Scientist: What surface does this nanobody cover on its target, an Spx/MgsR family transcriptional regulator from Helicobacter?
The target sequence is MKKCAKIYGIRNCGSVQKALKFLELANVRYDFIDFKLNPPSQADITRWCEIFGIESLLNSKGMTYKKLGLGKQNLNLEDKLKQIEQHPTLIKRPIIEIYETLDTKQPKEFLIGFDETKYKATFSDS
The starting nanobody is QVQLQESGGGLVQAGGSLRLSCTASGRIVSIYEEGWFRQAPGKDREFVAAIDWDGGSTDNAGSVKGRFTISRDNAKNTVYLQMNSLKPEDTAVYYCAAEFDDEDDDADDIDYWGQGTQVTVSS

Structure prediction before any mutation:
């Protein structure tokens, strides 16, 4: 059984590059989806928020967060999700959706950011 | 650790020009984006301009469009803000900020800001 993945992010980001390198060395088949070229839908963002939580999903140390001044605003959850849809660089990257096989239509596991220990545990089939 | 050092602030007459510099030093793995913010007395810090890692994409606040230009010299790890046609309302402390990619397994997310440089525009 060979896992495959969708990886979302911005290719020039260092954590995305580390994740791509890990997947290649581990021989994991993946599709890379660039947030700038293919912005995630509100459905994608809502799903990731339910999985990771809004605070884990937001890139609060990023330049986009600073540009928008979100730390000083009292946005509710719906408004935060709208901001993310309008500004995908607010999303902590990468996001990885993991499929059991190429034919699987629903991802089974999810990762956010780069954490080598988590990646090793996730992609090790023993 | 990474440090951001601003320079180039000062006093200038309205209609004049200044060039601000922000030099990054220390152990830097990668810089995703750098930019300038400013804070006038009694106001919140506001965005001025930003430039991404490869210098191909810039973003300017509406209030400075056509007057300020951000640029980058990767060989010097330096970002510049060219400020032309300065107005008294541009008077503020200007801060450099950056989003770094810290490859160490340090879970502490550090917000990188410079110390600030004063720009004063007199009439």
């Amino acid at each position: 059984m060979k896992k495959c993945a969708k990886i979302y992010g911005i290719r020039n980001c260092g954590s995305v590059q580390k994740a791509l390198k890990f997947l290649e060395l581990a021989n994991v088949r993946y599709d890379f989806i660039d947030f700038k070229l293919n912005p995630p839908s509100q459905a994608d963002i809502t799903r990731w928020c339910e999985i990771f939580g809004i605070e884990s999903l937001l890139n609060s140390k990023g330049m986009t967060y600073k540009k928008l001044g979100l730390g000083k605003q009292n946005l509710n959850l719906e408004d935060k999700l709208k901001q993310i849809e309008q500004h995908p660089t607010l999303i902590k990257r990468p996001i990885i959706e993991i499929y059991e096989t190429l034919d699987t239509k629903q991802p089974k596991e999810f990762l956010i950011g780069f954490d080598e220990t988590k990646y090793k545990a996730t992609f090790s089939d023993s | 650790q990474v440090q951001l050092q601003e320079s180039g602030g000062g006093l200038v007459q309205a209609g004049g020009s200044l060039r601000l510099s922000c030099t990054a030093s220390g152990r830097i793995v990668s810089i995703y984006e750098e930019g300038w913010f400013r804070q006038a007395p009694g106001k919140d810090r506001e965005f001025v301009a930003a430039i991404d890692w490869d210098g191909g994409s810039t973003d300017n606040a509406g209030s400075v469009k056509g007057r300020f230009t951000i640029s980058r010299d990767n060989a010097k790890n330096t970002v510049y803000l060219q400020m032309n046609s300065l107005k008294p309302e541009d008077t503020a402390v200007y801060y450099c900020a950056a989003e770094f990619d810290d490859e160490d397994d340090d879970a502490d997310d550090i917000d990188y800001w410079g110390q600030g440089t004063q720009v004063t525009v007199s009439s």

Colleague: It covers a lysine-rich patch of loops and short helical stretches, with the target's Met63, Lys66 and Lys67 against the binder's framework and CDRs. Numbering is sequential along each chain, not by an antibody scheme. All structures and outcomes here are model predictions, untested by experiment.

Scientist: What do p.Glu34Thr and p.Trp53Ser do in the first round?

Colleague: Glu34 in CDR1 grazes the target's Met63, and Trp53 in CDR2 rests against its Asn12. Predicted binding is essentially unchanged, so the parent sequence, our best design so far, stays. Both replacements only brush those partners, suggesting the large ring contributes little.

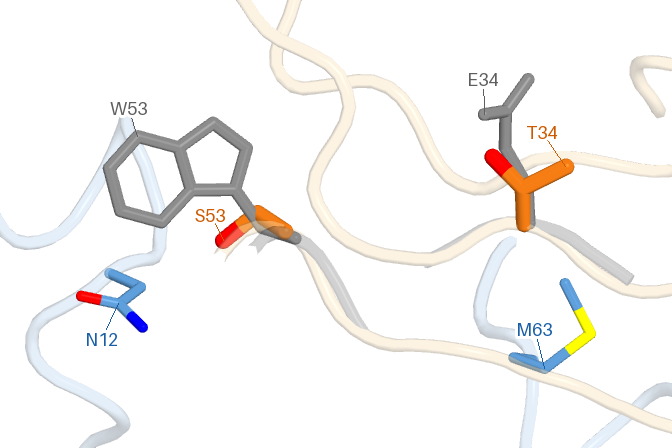
Substitutions p.Glu34Thr and p.Trp53Ser near Asn12 and Met63, with old side chains gray, new ones orange and target residues blue. The close-ups each come from a single predicted structure, whose polar contacts are dashed; some don't hold up in repeat predictions, and the text doesn't count them.

Scientist: And p.Asp59Trp with p.Asp101His?

Colleague: Asp59 in CDR2 forms a salt bridge with the target's Lys67, while Asp101 in CDR3 hydrogen-bonds to the backbone of its Gly14 and Ser15. This variant is expected to be a much weaker binder. It cannot be placed reliably, so lost acidic contacts are only a possible cause.

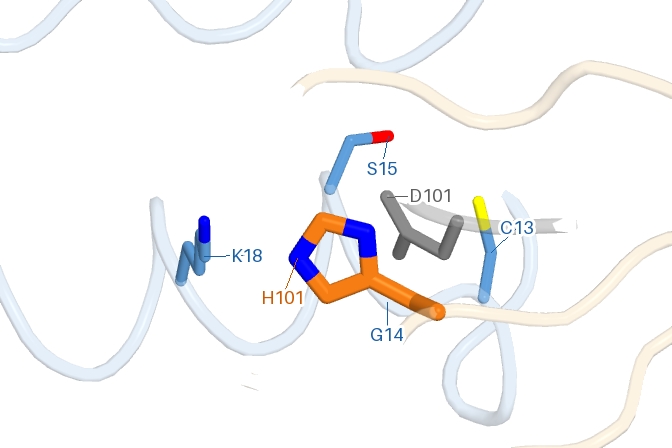
Substitution p.Asp101His near target Cys13, Gly14, Ser15 and Lys18.

Scientist: What about p.Asp109Gln and p.Asp111Tyr in CDR3?

Colleague: Asp109 skims the target's Lys61, and Asp111 pairs with its Lys66. The variant scores far below the parent sequence. Its binding position is also uncertain, leaving no contacts to explain the drop.

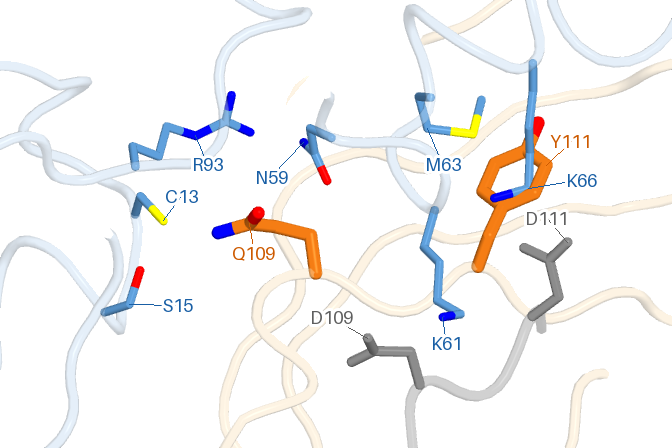
Substitutions p.Asp109Gln and p.Asp111Tyr laid onto the earlier pose, near target Asn59, Lys61, Met63 and Lys66.

Scientist: How do p.Asp109Pro and p.Ile110Val fare?

Colleague: Both original CDR3 residues lie at the fringe of the target's Lys61. Predicted binding is reduced. Val110 settles against Lys61 while Pro109 stays marginal, so the contacts don't explain the loss, though proline might constrain the loop unfavorably.

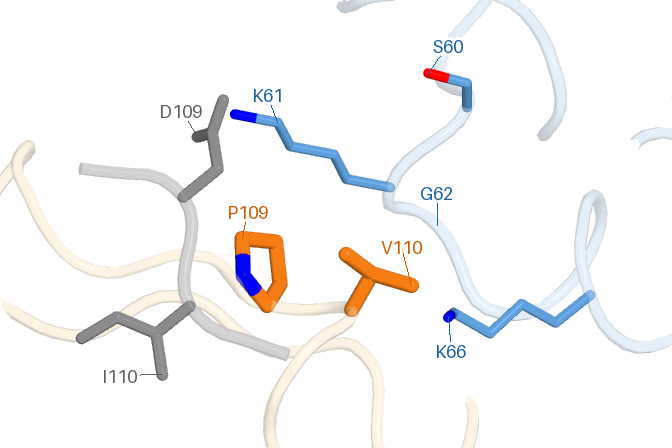
Substitutions p.Asp109Pro and p.Ile110Val near target Lys61 and Lys66, with the old binder laid onto the new pose.

Scientist: And p.Asp109Ser with p.Asp111Val?

Colleague: These replace the same glancing Lys61 contact and Lys66 salt bridge. The pair is expected to enhance affinity and enters the parent sequence. Ser109 hydrogen-bonds to the target's Asn59 and Arg93. Val111 makes a backbone-to-backbone bond with Lys61 and nestles against Gly62 and Met63. Compact side chains may let the loop lie closer, though neither substitution can be credited alone.

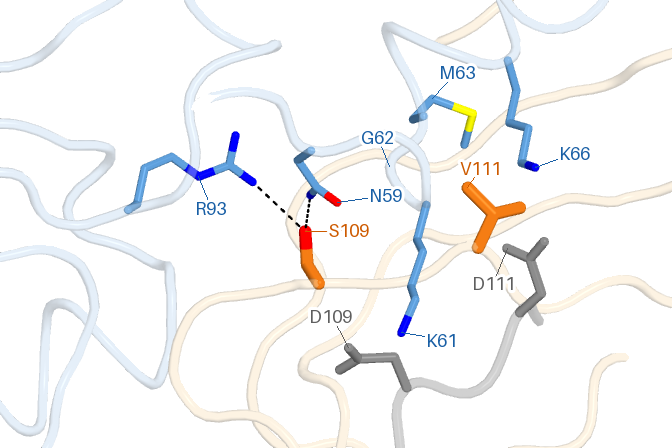
Substitutions p.Asp109Ser and p.Asp111Val near target Asn59, Lys61, Met63 and Arg93, with the old binder laid onto the new pose.

Scientist: What happens with p.Asp108Ala?

Colleague: In this parent sequence, Asp108 in CDR3 forms salt bridges with the target's Lys61 and Lys92. The variant is expected to be a stronger binder and is carried forward. Ala108 lies against Lys92, its backbone bonds to Arg93, and the binder's Asp105 takes over the Lys92 pairing. Some other bonds disappear, but the small residue probably seats the loop better.

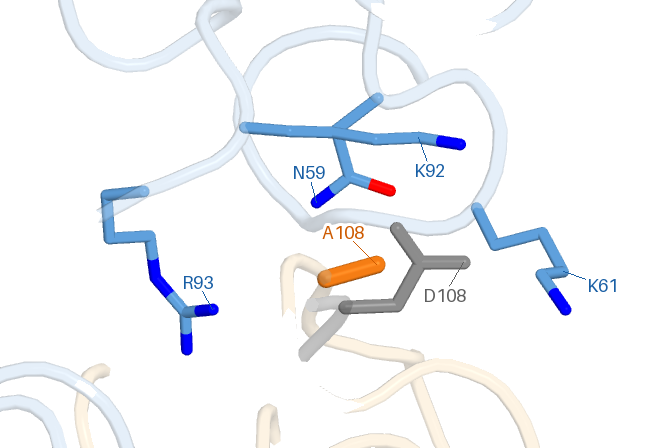
Substitution p.Asp108Ala near target Asn59, Lys61, Lys92 and Arg93.

Scientist: What about p.Ser30Asn in CDR1?

Colleague: Ser30 only skirts the target's Gly14. The variant scores about level with the parent sequence, which stays. Asn30 brushes Asn12 and Gly14, and the binder's Asp52 loses its salt bridge to Lys36. This edge position seems tolerant.

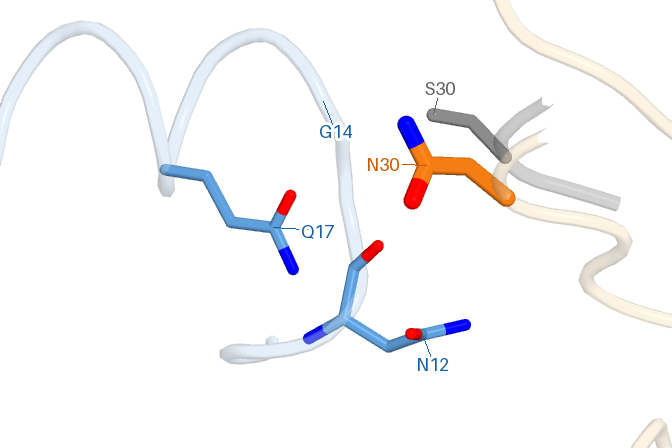
Substitution p.Ser30Asn near target Asn12, Gly14 and Gln17.

Scientist: How about p.Tyr32Leu with p.Glu99Asp?

Colleague: Tyr32 in CDR1 leans on the target's Cys13 and hydrogen-bonds to Arg93 and the Gly14 backbone. Glu99 in CDR3 lies against Gly62 and Met63, bonding to the latter's backbone. The pair is expected to reduce affinity. Asp99 keeps its Met63 contacts, but Leu32 hardly reaches the target, and CDR3 loses salt bridges to Lys61 and Lys92. Leucine's inability to replace tyrosine's hydrogen bonds may contribute.

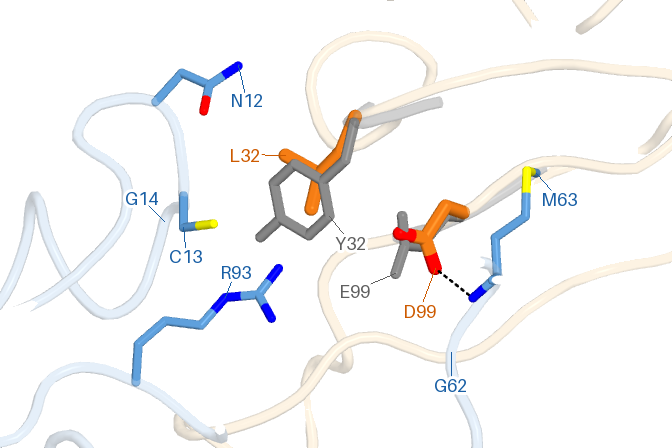
Substitutions p.Tyr32Leu and p.Glu99Asp near target Cys13, Gly14, Met63 and Arg93.

Scientist: And p.Asp101Ser with p.Asp102Ser?

Colleague: These CDR3 aspartates now pair with the target's Arg93 and Lys61, respectively. The variant scores below the parent sequence. Ser101 bonds to the Gly14 backbone, while Ser102 finds no lasting partner. Neutral hydroxyls probably cannot replace charge pairing on this basic surface.

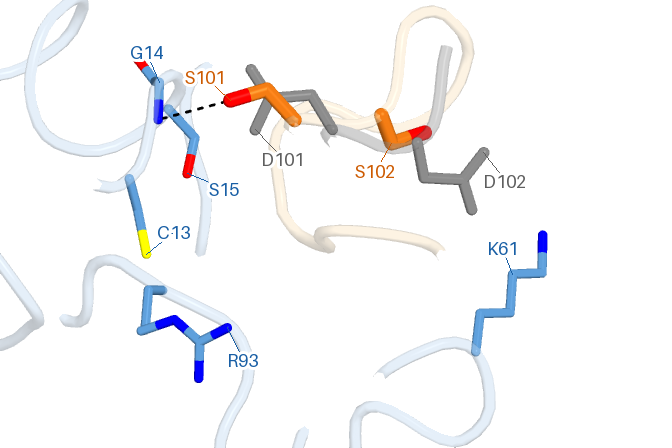
Substitutions p.Asp101Ser and p.Asp102Ser near target Gly14, Lys61 and Arg93.

Scientist: What comes of p.Glu99Pro with p.Asp102Asn?

Colleague: Glu99 holds the target's Gly62 and Met63, and Asp102 its Lys61. Predicted binding is sharply reduced. Pro99 merely grazes Met63, and Asn102 makes no consistent contact. Losing a hydrogen bond and a salt bridge together, perhaps with a distorted loop, could account for it.

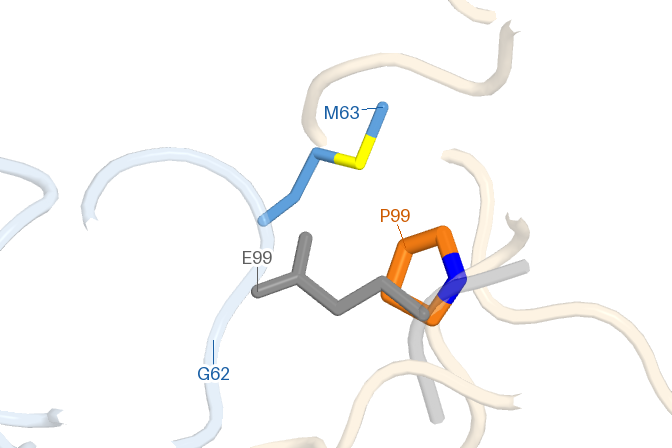
Substitution p.Glu99Pro near target Gly62 and Met63.

Scientist: What about p.Gly35Leu and p.Asp101Arg?

Colleague: Gly35 in CDR1 sits just within reach of the target's Met63, and Asp101 pairs with Arg93. The variant scores far below the parent sequence, with no dependable binding arrangement. Repulsion between arginines or crowding by leucine is plausible, but speculative.

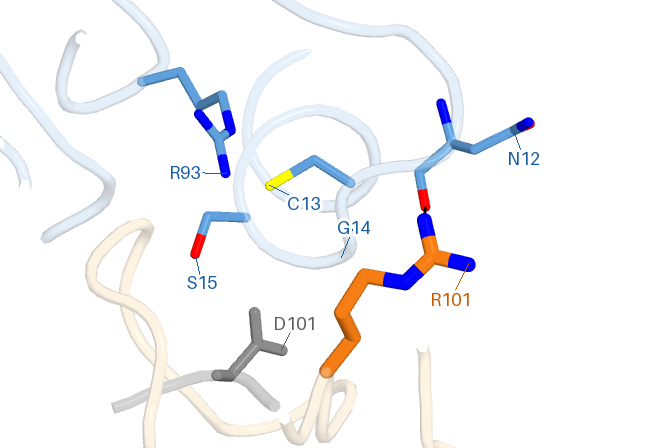
Substitution p.Asp101Arg near target Asn12, Gly14, Ser15 and Arg93.

Scientist: And p.Asp59Met with p.Ala108Glu?

Colleague: Asp59 pairs with the target's Lys67, while Ala108 contacts Lys92 and bonds to Arg93 through its backbone. A weaker binder is expected. Met59 still touches Lys67 but cannot form the salt bridge. Glu108 gains one with Lys61, yet its Arg93 bond and the Asp105 pairing with Lys92 vanish. That would fit a preference for a small residue at 108, although position 59 may share responsibility.

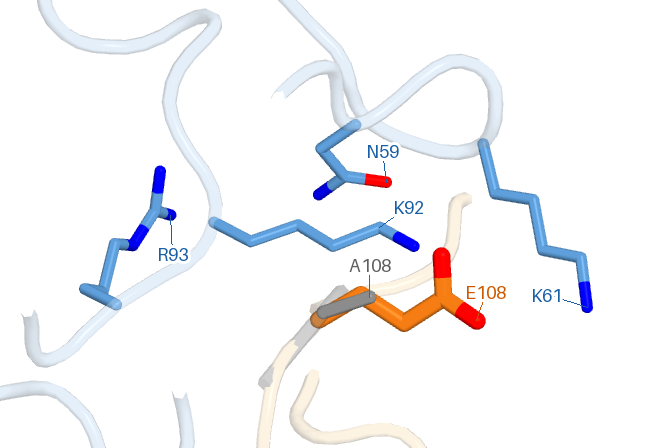
Substitution p.Ala108Glu near target Asn59, Lys61, Lys92 and Arg93.

Scientist: How do p.Glu33Met and p.Asp101Leu compare?

Colleague: Glu33 in CDR1 touches the target's Met63 and pairs with Lys67, and Asp101 pairs with Arg93. Together they are expected to reduce affinity greatly. Met33 stays against Met63, and Leu101 meets Cys13 and Gly14, but both salt bridges go, along with those of the binder's Asp102 and Asp105. Nonpolar contact apparently fails to compensate.

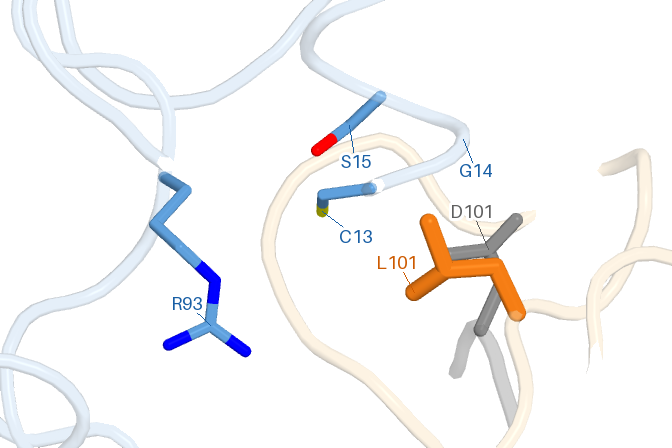
Substitution p.Asp101Leu near target Cys13, Gly14, Ser15 and Arg93.

Scientist: What about p.Glu99Met with p.Ala107Val?

Colleague: Glu99 bonds to the target's Met63 backbone. Ala107, also in CDR3, tucks against Lys92 and Ile112, with backbone bonds to Arg93. Predicted binding is much reduced. Met99 fills a similar place without the hydrogen bond, and Val107 loses its close hold on Lys92 and Arg93. Either change could unsettle the loop, which also loses salt bridges.

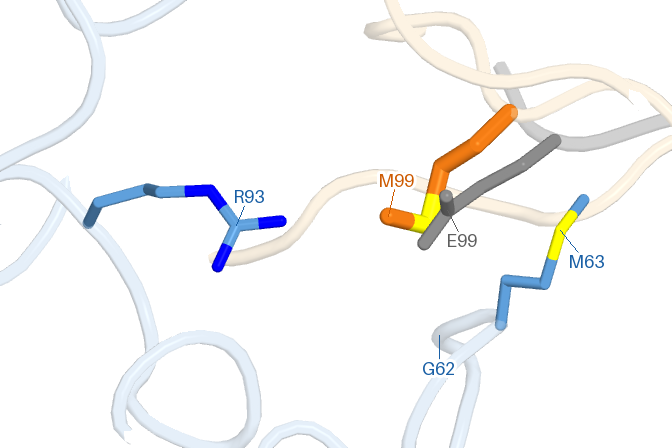
Substitution p.Glu99Met near target Gly62, Met63 and Arg93.

Scientist: And p.Asp54His with p.Gly55Asp in CDR2?

Colleague: Neither original residue has a persistent target contact. Predicted binding is improved, and the pair joins the parent sequence. His54 rests against the target's Asn12, while Asp55 remains free of it. The added contact may help, as might a changed loop shape, but the two substitutions aren't separated.

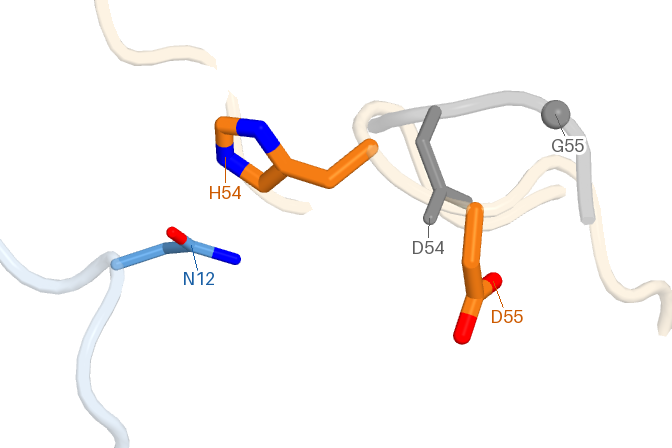
Substitutions p.Asp54His and p.Gly55Asp near target Asn12.

Scientist: What do p.Asp101Pro and p.Ala107Thr do?

Colleague: Asp101 still pairs with the target's Arg93, and Ala107 bonds to that residue while touching Lys92. This variant is expected to be a far weaker binder. Thr107 keeps the backbone-to-backbone bond and reaches Ile112 and Gly113, but Pro101 disengages. The missing salt bridge and altered loop geometry are likely contributors.

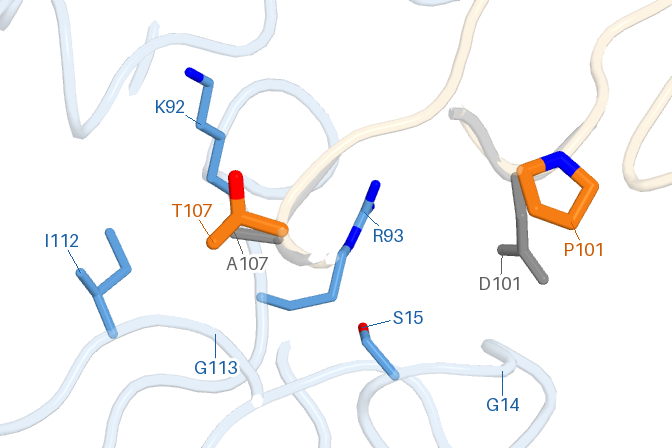
Substitutions p.Asp101Pro and p.Ala107Thr near target Gly14, Lys92, Arg93 and Ile112.

Scientist: And p.Asp101Leu by itself?

Colleague: It replaces the aspartate paired with the target's Arg93, and scores below the parent sequence. Leu101 has no stable partner, and a backbone bond from the binder's Ala107 to Arg93 disappears. This isolates position 101, suggesting its acid helps organize the contacts around Arg93.

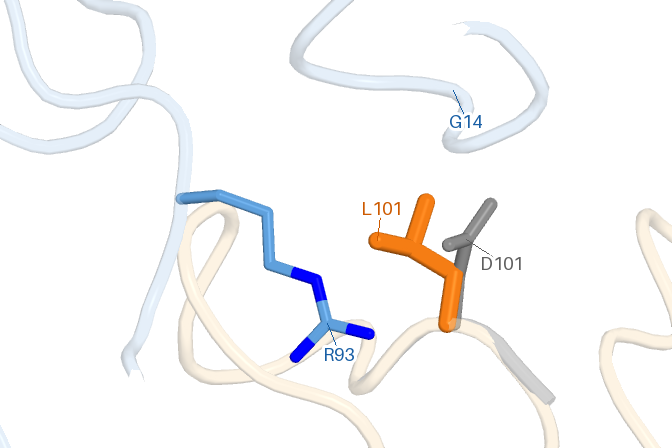
Substitution p.Asp101Leu near target Gly14 and Arg93.

Scientist: Which design is best overall?

Colleague: The one carrying p.Asp54His, p.Gly55Asp, p.Asp108Ala, p.Asp109Ser and p.Asp111Val. It scores far above the start, with a confidently predicted interface.
Its sequence is QVQLQESGGGLVQAGGSLRLSCTASGRIVSIYEEGWFRQAPGKDREFVAAIDWHDGSTDNAGSVKGRFTISRDNAKNTVYLQMNSLKPEDTAVYYCAAEFDDEDDDAASIVYWGQGTQVTVSS

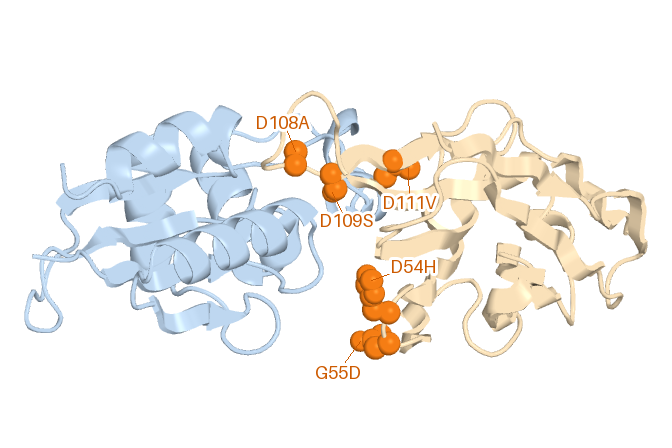
The whole final complex, with the target pale blue, the binder pale orange and side chains that differ from the start as orange spheres.

Scientist: So what does this target want from a binder?

Colleague: The predictions favor well-placed acids: binder Asp101 facing Arg93, Asp102 facing Lys61, Asp105 facing Lys92, and Glu33 and Asp59 facing Lys67. Among these, only Asp101 has support from a lone substitution. They also favor keeping Glu99 at the target's Met63 backbone, Tyr32 beside Cys13 and Gly14, and His54 against Asn12. The framework aromatics Phe37, Phe47 and Trp113 cover Met63, Lys66 and Lys67, though no round varies them.

More acid is not always preferred. In CDR3, compact, neutral Ala107, Ala108, Ser109 and Val111 appear to bring the backbone within bonding distance of the target. The predictions argue against bulky side chains in that stretch, prolines in CDR3, and neutral or positive replacements for Asp101.